# Antibody substitutions against a DUF6434 protein

The target is a bacterial DUF6434 domain-containing protein.

Target sequence: MAGRITPMSMVMTMADKRDWHSDPITSDTLIDGGYKTTQNVRRFFKAQIGDHFKFDRAFMAWMKSRQGATMGDAVREWCAREAGK

Starting antibody Fv, numbered sequentially along each chain: VH: EVQLVQSGAEVKKPGASVKVSCKASGYDIRFVNMHWVRQAPGQGLEWIGGIRGANGNTVYRRKFQGRVTMTADTSTSTVYMELSSLRSEDTAVYYCARETYIHGFDVWGQGTLVTVSS VL: DVQVTQSPSSLSASVGDRVTITCRSSQSVPVYNGYTYLSWYLHKPGKAPQLLIYEASNLASGVPDRFSGSGSGTDFTLTISSLQPEDFATYYCMQIQGTTYTFGQGTKVEIK

Computed backbone of the complex, before any changes:
């Protein structure tokens, strides 16, 4: 997995498909083709942003269209969208 | 609402060990990294190491490798640092801190004074 | 091993002064996925450190906009545009290379 670089890069490449319902999510986790908006994903965003985090339809669509971005990139995108409101 | 609350001050003799706790509230530690930083009297801040809440993997500053152990208990939202073979120069205030997607330490515990004296 | 040196080690200033603190790394601070992980902290005796700046130039939540950060590569700067009474403190930069987090030695800002 050549494209992921993070300061605490101890995450190994998974041999099997990611289970978005239960697999650990960090800011360096890649959005893959099997991405689903799950409660585990919501918990990740709340841990990064705070309890005011909410999905909306536009952001959910953005997430599904961004295979290859990191979950940290997704946090930054959500924050940028909130600042523009 | 996000808080890190550390265990109380400790007084130890040289050669002993100390275990400091850091309880997190207001977020799920599985989704962040947690770090320990110390400040000895008259000195600057010194990073000791960190632990990834997602899987318990740790990284330690080379100077502490072999003397420090960090663990996380996600069921109690608590991280621990144990420092062994204590010396007088280990006298310091020890802080826990969290690291989110920004890769900076945005929330800190109140600090725990560890005093090592004969 | 990376050395991180702040300049000056201490300074005296008056309320209202513009203050500039530099942080120099012995090796270029890596860019991770477009981000430079250089952060600045304020620390007062008896209190926990406080994050001021992350990613070299981004203001942390709740931090007044008189604080700003800049720089790239080996040289970074914290600027306080108009020093306030609550800004007398020790300031630290921190940088990340690989899995190692390194603080500068600190800059003490004292009242003149």
């Amino acid at each position: 997995m050549a494209g992921r670089i993070t300061p605490m890069s101890m995450v190994m490449t998974m041999a099997d498909k990611r289970d978005w319902h239960s697999d650990p999510i960090t800011s360096d986790t890649l959005i893959d083709g099997g991405y689903k908006t799950t409660q585990n994903v919501r918990r990740f965003f709340k841990a990064q942003i705070g309890d005011h985090f909410k999905f909306d339809r536009a952001f959910m669509a953005w997430m599904k269209s961004r295979q290859g971005a990191t979950m940290g990139d997704a946090v930054r995108e959500w924050c940028a969208r909130e600042a523009g409101k | 609402e996000v808080q890190l609350v550390q265990s109380g001050a400790e007084v130890k003799k040289p050669g002993a060990s100390v275990k400091v706790s850091c309880k997190a509230s207001g977020y799920d530690i599985r989704f962040v990294n947690m770090h320990w930083v110390r400040q000895a009297p008259g000195q600057g801040l010194e990073w000791i190491g960190g632990i990834r809440g997602a899987n318990g993997n740790t990284v330690y500053r080379r100077k502490f490798q072999g003397r420090v152990t960090m663990t996380a208990d996600t069921s109690t939202s608590t991280v621990y640092m144990e420092l062994s073979s204590l010396r007088s120069e280990d006298t310091a205030v020890y802080y826990c801190a969290r690291e989110t997607y920004i890769h900076g330490f945005d929330v800190w515990g109140q600090g725990t004074l560890v005093t090592v004296s004969s | 091993d990376v050395q991180v040196t702040q300049s000056p080690s201490s300074l005296s200033a008056s309320v209202g002064d513009r203050v500039t603190i530099t942080c120099r790394s012995s090796q270029s601070v890596p860019v991770y996925n477009g981000y430079t992980y250089l952060s600045w902290y304020l620390h007062k005796p008896g209190k926990a450190p406080q994050l001021l700046i992350y990613e070299a130039s981004n203001l942390a939540s709740g931090v007044p906009d008189r604080f700003s950060g800049s720089g790239s590569g080996t040289d970074f700067t914290l600027t306080i545009s108009s020093l306030q009474p609550e800004d007398f403190a020790t300031y630290y930069c921190m940088q990340i290379q690989g899995t190692t987090y390194t603080f500068g030695q600190g800059t003490k800002v004292e009242i003149k």

The structures and effects described here all come from a predictive model, and none has been measured.

## Round 1

The starting design takes phenylalanine in place of VH Asn33, valine in place of VH Thr58 and serine in place of VL Ile96. The combination is predicted to weaken binding severely.

VH Asn33 originally rests against target Met8 and VL Ile96 against target Pro7, while VH Thr58 has no lasting contact. The variant cannot be placed reliably on the target. Crowding beside the methionine and lost hydrophobic cover for the proline are plausible causes.

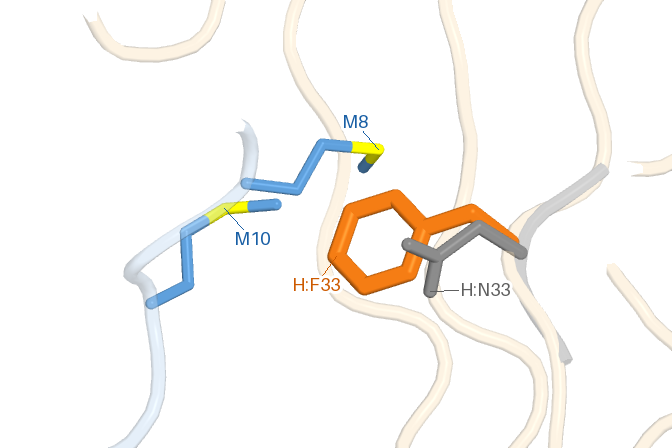
Phenylalanine (orange) in place of VH Asn33 (gray), overlaid on the earlier pose beside target Met8 and Met10 (blue). The close-ups each come from a single predicted structure, whose polar contacts are dashed; a bond that most other predictions lack is treated as absent in the text.

## Round 2

Asparagine in place of VH Arg52, methionine in place of VH Tyr101 and lysine in place of VL Tyr35 are expected to hurt badly. The starting sequence remains the working design.

VH Arg52 hydrogen-bonds to the backbone of target Met8. VH Tyr101 lies against target Gln48, Val75 and Arg76, and VL Tyr35 hydrogen-bonds to that arginine. The new contacts are uncertain, but exchanging aromatic rings for flexible chains, one of them positive, may suit the arginine poorly.

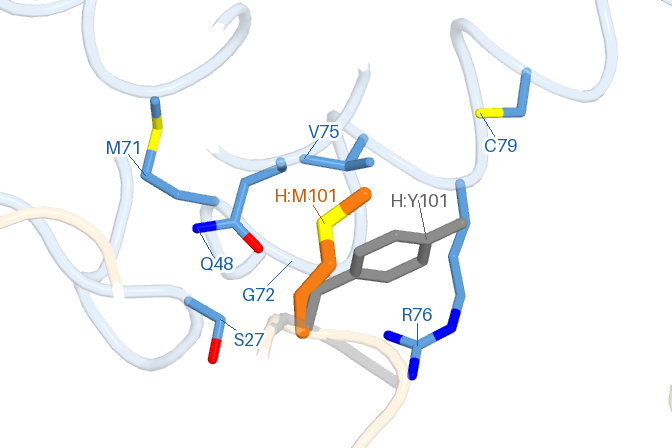
Methionine in place of VH Tyr101, overlaid on the earlier pose near target Gln48, Val75 and Arg76.

## Round 3

This round combines alanine in place of VH Val32, glutamate in place of VH Asn33 and aspartate in place of VL Asn33. It is predicted to be strongly deleterious.

In the working design, VH Val32 grazes target Ala47 and Gln48, VH Asn33 meets target Met8, and VL Asn33 brushes target Thr70 and Asp73. No dependable binding arrangement emerges. Repulsion between the new aspartate and target Asp73 is one possible reason.

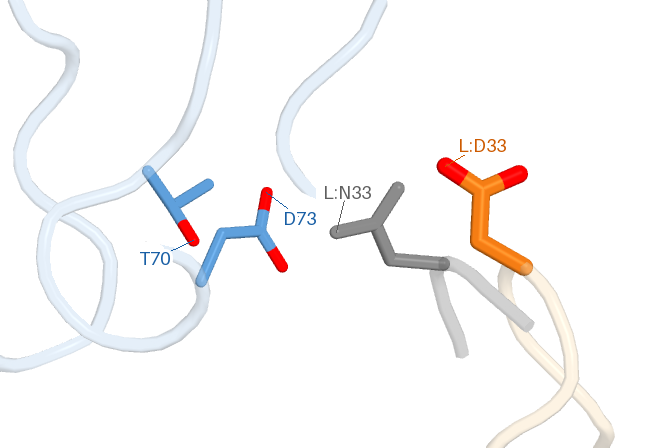
Aspartate in place of VL Asn33, overlaid on the earlier pose near target Thr70 and Asp73.

## Round 4

With serine in place of VH Asn57 and arginine in place of both VH Thr100 and VL Asn33, binding is predicted to diminish sharply.

The original contacts are all light: VH Asn57 with target Met10, VH Thr100 with target Ala47 and Gln48, and VL Asn33 with target Thr70 and Asp73. Although arginine could pair with that aspartate, the model finds no convincing complex. These margins may lack room for long, charged side chains.

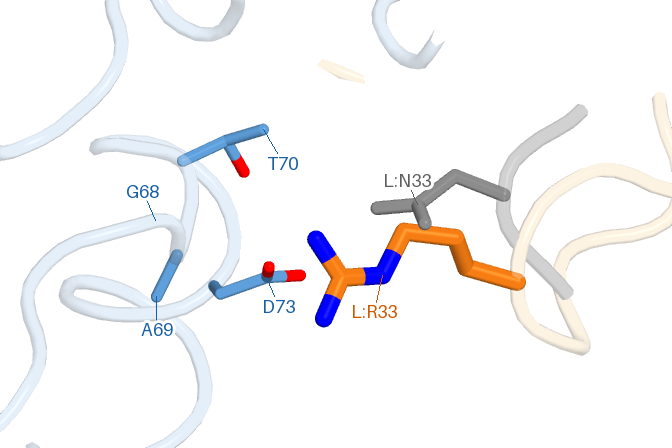
Arginine in place of VL Asn33, overlaid on the earlier pose near target Thr70 and Asp73.

## Round 5

VH receives glycine in place of Asn57, methionine in place of Tyr101 and threonine in place of Ile102. Together they are predicted to weaken binding greatly.

VH Tyr101 packs against target Val75 and Arg76, and VH Ile102 just reaches the arginine. Removing the ring and making its neighbour more polar could erode this patch, though the variant's placement is too uncertain to tell.

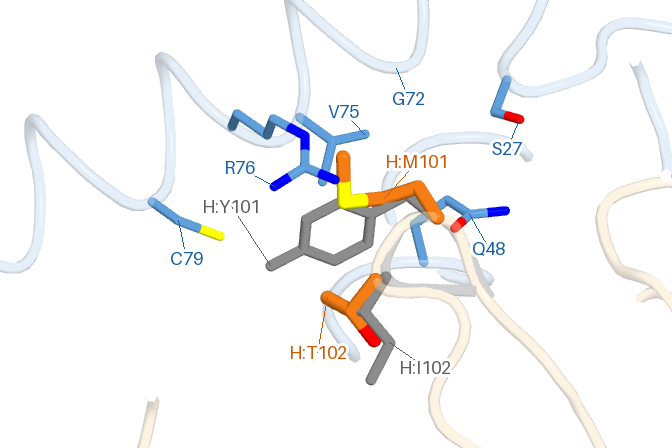
Methionine in place of VH Tyr101 and threonine in place of VH Ile102, with target Gln48, Val75 and Arg76.

## Round 6

Leucine in place of VH Thr100 accompanies arginine in place of both VL Tyr32 and VL Asn33. The set is expected to hurt considerably.

VL Tyr32 lies against target Ile5 and Thr6, whereas the other replaced residues only skim the surface. With no reliable structure for the variant, we can only infer that adjacent positive charges make a poor exchange for aromatic packing.

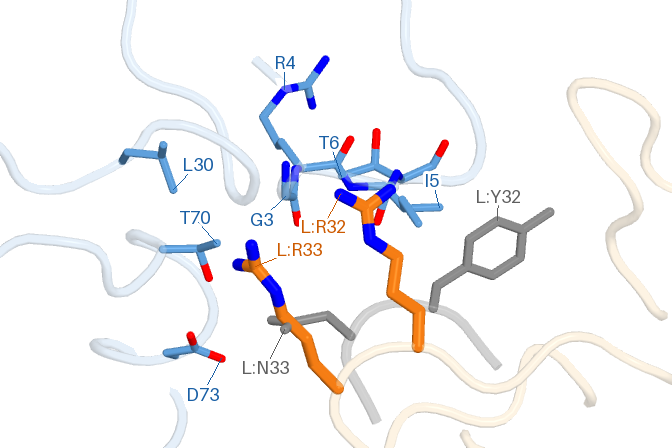
Arginine in place of VL Tyr32 and VL Asn33, overlaid on the earlier pose near target Arg4, Ile5, Thr6 and Asp73.

## Round 7

The substitutions are asparagine in place of VH His103, serine in place of VL Tyr37 and phenylalanine in place of VL Tyr101. Their joint effect is predicted to be deleterious.

Each original residue touches target Pro7, and proline often stacks well against aromatic rings. Asparagine and serine probably give up some of that enclosure, although the new contacts cannot be assigned with confidence.

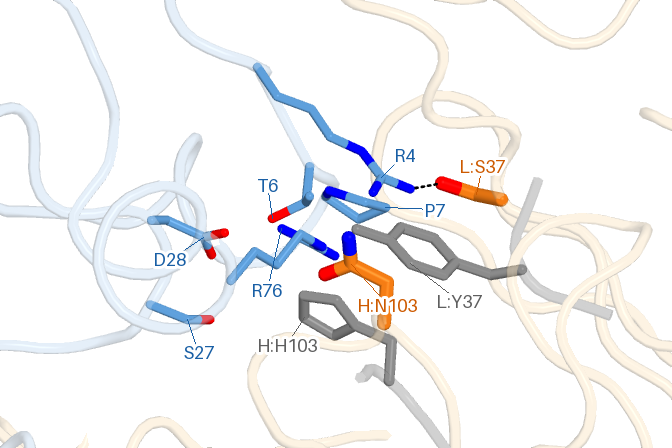
Asparagine in place of VH His103 and serine in place of VL Tyr37, with target Arg4, Thr6 and Pro7.

## Round 8

Lysine in place of VH Arg52, arginine in place of VL Tyr37 and aspartate in place of VL Glu55 are predicted to be roughly neutral. The working design stays unchanged.

The antibody shifts. VH Lys52 forms a salt bridge with target Asp28, replacing contacts with target Met8 and Thr26, and VL Asp55 preserves the salt bridge to target Arg76. VL Arg37 finds no stable partner, and some packing against target Ile5, Pro7 and Met8 disappears. The new charge pair may offset those losses.

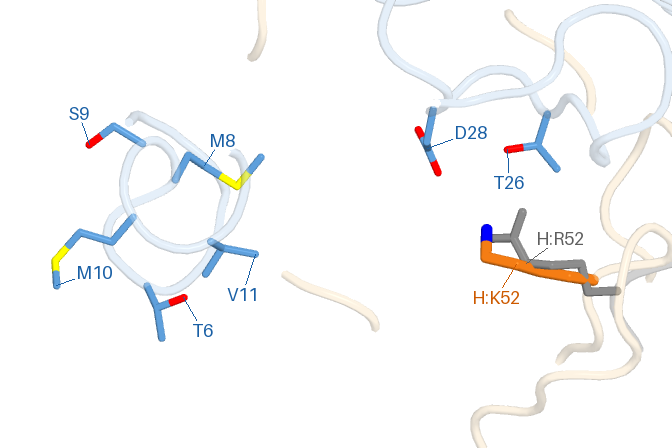
Lysine in place of VH Arg52, with target Met8, Thr26 and Asp28.

## Round 9

Next come tyrosine in place of VH Gly50, glutamate in place of VH Tyr101 and aspartate in place of VL Tyr32. They are predicted to diminish binding drastically.

VH Gly50 already grazes target Met8, so a ring there may not fit. The acids replace tyrosines that cover nonpolar target residues, Val75 and Ile5 respectively, where burying charge would be costly. The variant has no settled placement to test either idea.

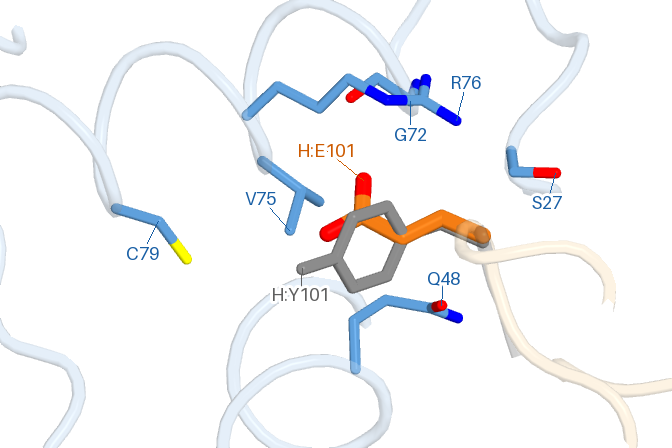
Glutamate in place of VH Tyr101, overlaid on the earlier pose near target Gln48, Val75 and Arg76.

## Round 10

In VH, methionine in place of Val32, tryptophan in place of Ala54 and isoleucine in place of Tyr101 are predicted to be highly deleterious.

VH Val32 sits close to target Ala47 and Gln48, and VH Ala54 to target Pro24 and Thr26. The model cannot position the variant reliably. Added bulk may crowd these sites, and branched isoleucine may imitate a flat ring poorly.

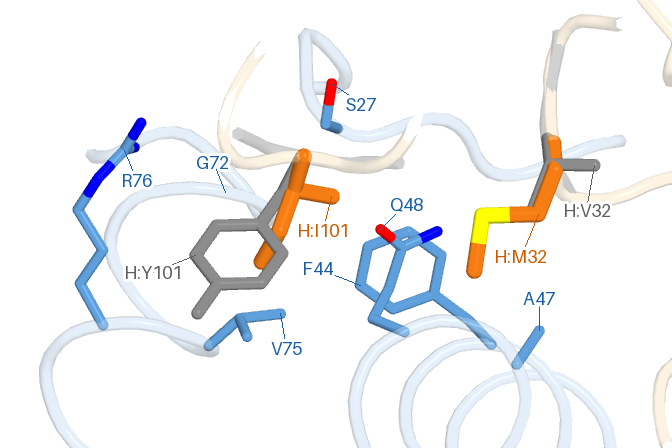
Isoleucine in place of VH Tyr101 and methionine in place of VH Val32, overlaid on the earlier pose near target Ala47, Gln48 and Arg76.

## Round 11

This variant carries methionine in place of VH Phe31, asparagine in place of VH Tyr101 and phenylalanine in place of VL Tyr35. The change is expected to hurt a great deal.

VH Phe31 nestles among target Ile25, Asn40, Arg43, Phe44 and Ala47. Its ring is removed along with that of VH Tyr101, and VL Tyr35 loses the hydroxyl that probably bonds to target Arg76. No credible complex results, and any of these losses could contribute.

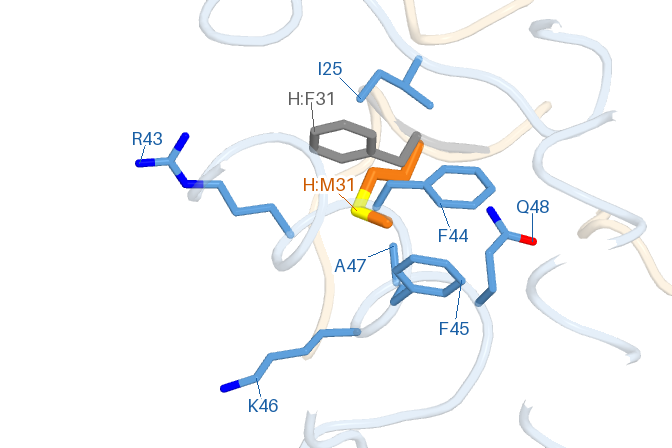
Methionine in place of VH Phe31, overlaid on the earlier pose near target Ile25, Arg43, Phe44 and Ala47.

## Round 12

VH takes tyrosine in place of Phe31, glutamine in place of Arg52 and phenylalanine in place of Tyr101. The combination is predicted to strengthen binding and becomes the working design.

VH Tyr31 retains the aromatic packing and adds a hydrogen bond to target Asn40. VH Phe101 keeps its packing against target Gln48, Val75 and Arg76, along with the backbone hydrogen bonds, so the hydroxyl seems dispensable there. VH Gln52 still touches target Met8 but no longer bonds to it. Hydrogen bonds from VH Arg98 to target Ala47 and from VL Tyr35 to target Arg76 also disappear. Keeping the rings while reaching target Asn40 may explain the gain, but no substitution is tested alone.

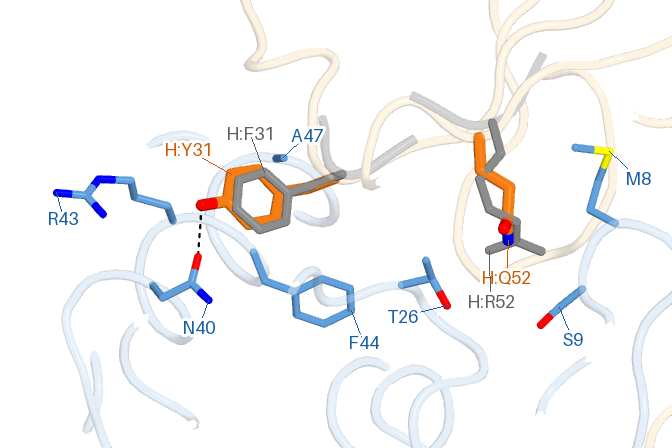
Tyrosine in place of VH Phe31 and glutamine in place of VH Arg52, with target Met8, Asn40, Arg43 and Phe44.

## Round 13

Threonine in place of VH Arg30, proline in place of VH Gly104 and alanine in place of VL Pro30 are predicted to boost binding. All three join the working design.

VH Arg30 sits near target Arg43, so neutral threonine, which brushes target Ile25, plausibly relieves repulsion. The other two positions lack stable target contacts before and after, though they could alter loop shape. The antibody shifts: VH Val32 settles against target Ala47 and Gln48, VH Gln52 leaves target Met8, and VH Phe101 trades packing on target Gln48 and Val75 for target Arg4.

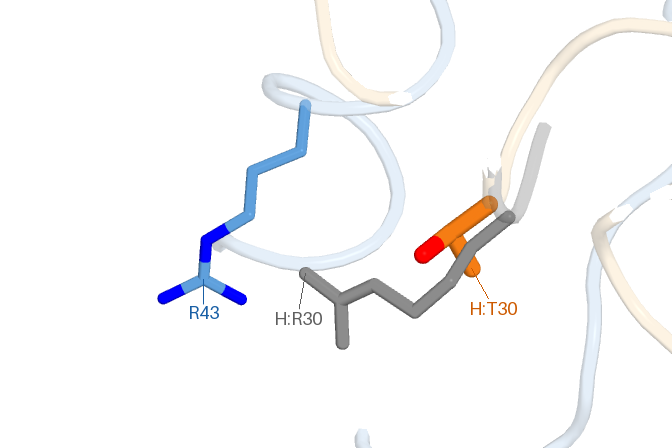
Threonine in place of VH Arg30, with target Arg43.

## Round 14

With serine in place of VH Tyr31, tyrosine in place of VH Glu99 and glutamine in place of VH Ile102, binding is predicted to weaken severely. None is carried forward.

Serine is too small to reproduce the contacts of VH Tyr31 with target Asn40, Arg43, Phe44 and Ala47. VH Ile102 now packs against target Val75 and Arg76, a role glutamine may fill poorly, while VH Glu99 only grazes target Arg4. Lost packing is a likely explanation, though the variant's geometry is unresolved.

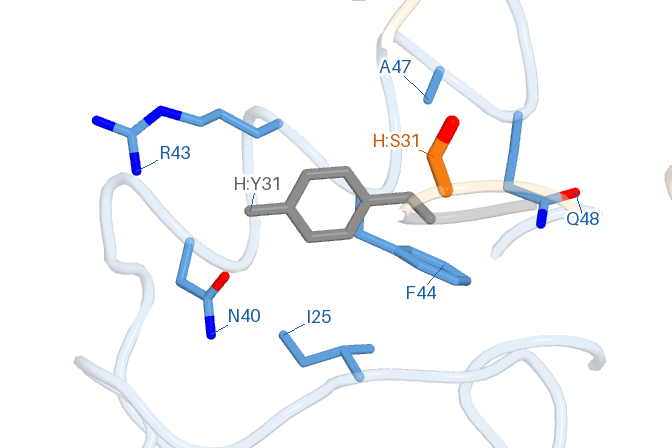
Serine in place of VH Tyr31, overlaid on the earlier pose near target Asn40, Arg43, Phe44 and Ala47.

## Round 15

Leucine in place of VH Thr30, histidine in place of VH Thr100 and lysine in place of VL Tyr32 are predicted to be strongly deleterious. The working design stands.

VH Thr30 skims target Ile25, VH Thr100 rests against target Gln48, and VL Tyr32 now hydrogen-bonds to target Asp73. Lysine might complement that acid, yet no trustworthy arrangement appears. The site may need tyrosine's shape, or the replacements for threonine may be too large.

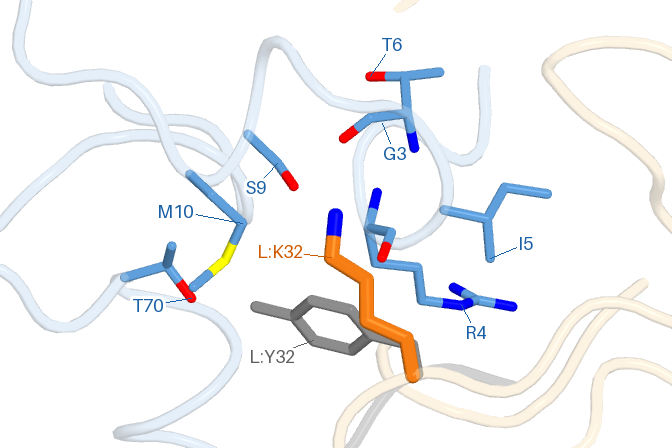
Lysine in place of VL Tyr32, overlaid on the earlier pose near target Arg4, Ile5 and Thr6.

## The resulting design

The best design comes from round 13 and carries VH Thr30, Tyr31, Gln52, Phe101 and Pro104, plus VL Ala30. It is predicted to bind far better than the starting antibody, with moderate confidence in the modelled interface.

Final sequence: VH: EVQLVQSGAEVKKPGASVKVSCKASGYDITYVNMHWVRQAPGQGLEWIGGIQGANGNTVYRRKFQGRVTMTADTSTSTVYMELSSLRSEDTAVYYCARETFIHPFDVWGQGTLVTVSS VL: DVQVTQSPSSLSASVGDRVTITCRSSQSVAVYNGYTYLSWYLHKPGKAPQLLIYEASNLASGVPDRFSGSGSGTDFTLTISSLQPEDFATYYCMQIQGTTYTFGQGTKVEIK

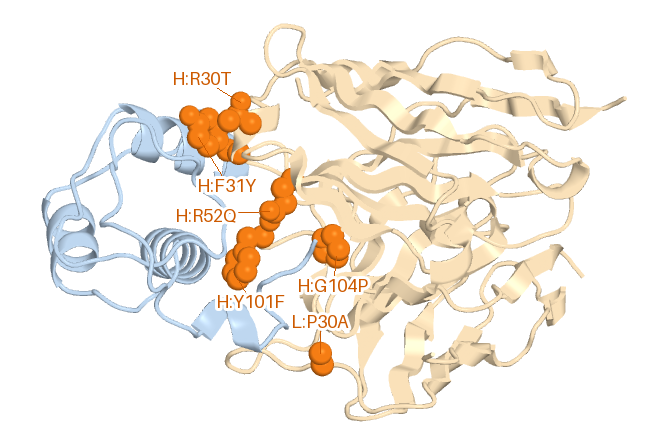
The final complex, with the target in pale blue, the binder in pale orange and side chains that differ from the start as orange spheres.

## What the target wants

The predictions favor aromatic residues at VH positions 31 and 101. VH Tyr31 lies along the target helix bearing Arg43, Phe44 and Ala47 and hydrogen-bonds to target Asn40. VH Phe101 packs among target Arg4, Ser27, Gly72 and Arg76. Compact, branched side chains support them: VH Val32 and Thr100 at target Gln48, and VH Ile102 at target Val75 and Arg76.

From VL, the favored interface draws polar partners for the target's charges. VL Tyr32 and Asn33 hydrogen-bond to target Asp73, and VL Tyr37 to target Arg4. Target Arg76 meets the ring of VL Tyr35 and an acid at VL position 55.

The predictions argue against removing the VH aromatic anchors, placing positive charge near target Arg43, enlarging VH Thr100, or charging VL positions 32 and 33. Because every substitution comes in a group, these preferences remain inferences about individual positions.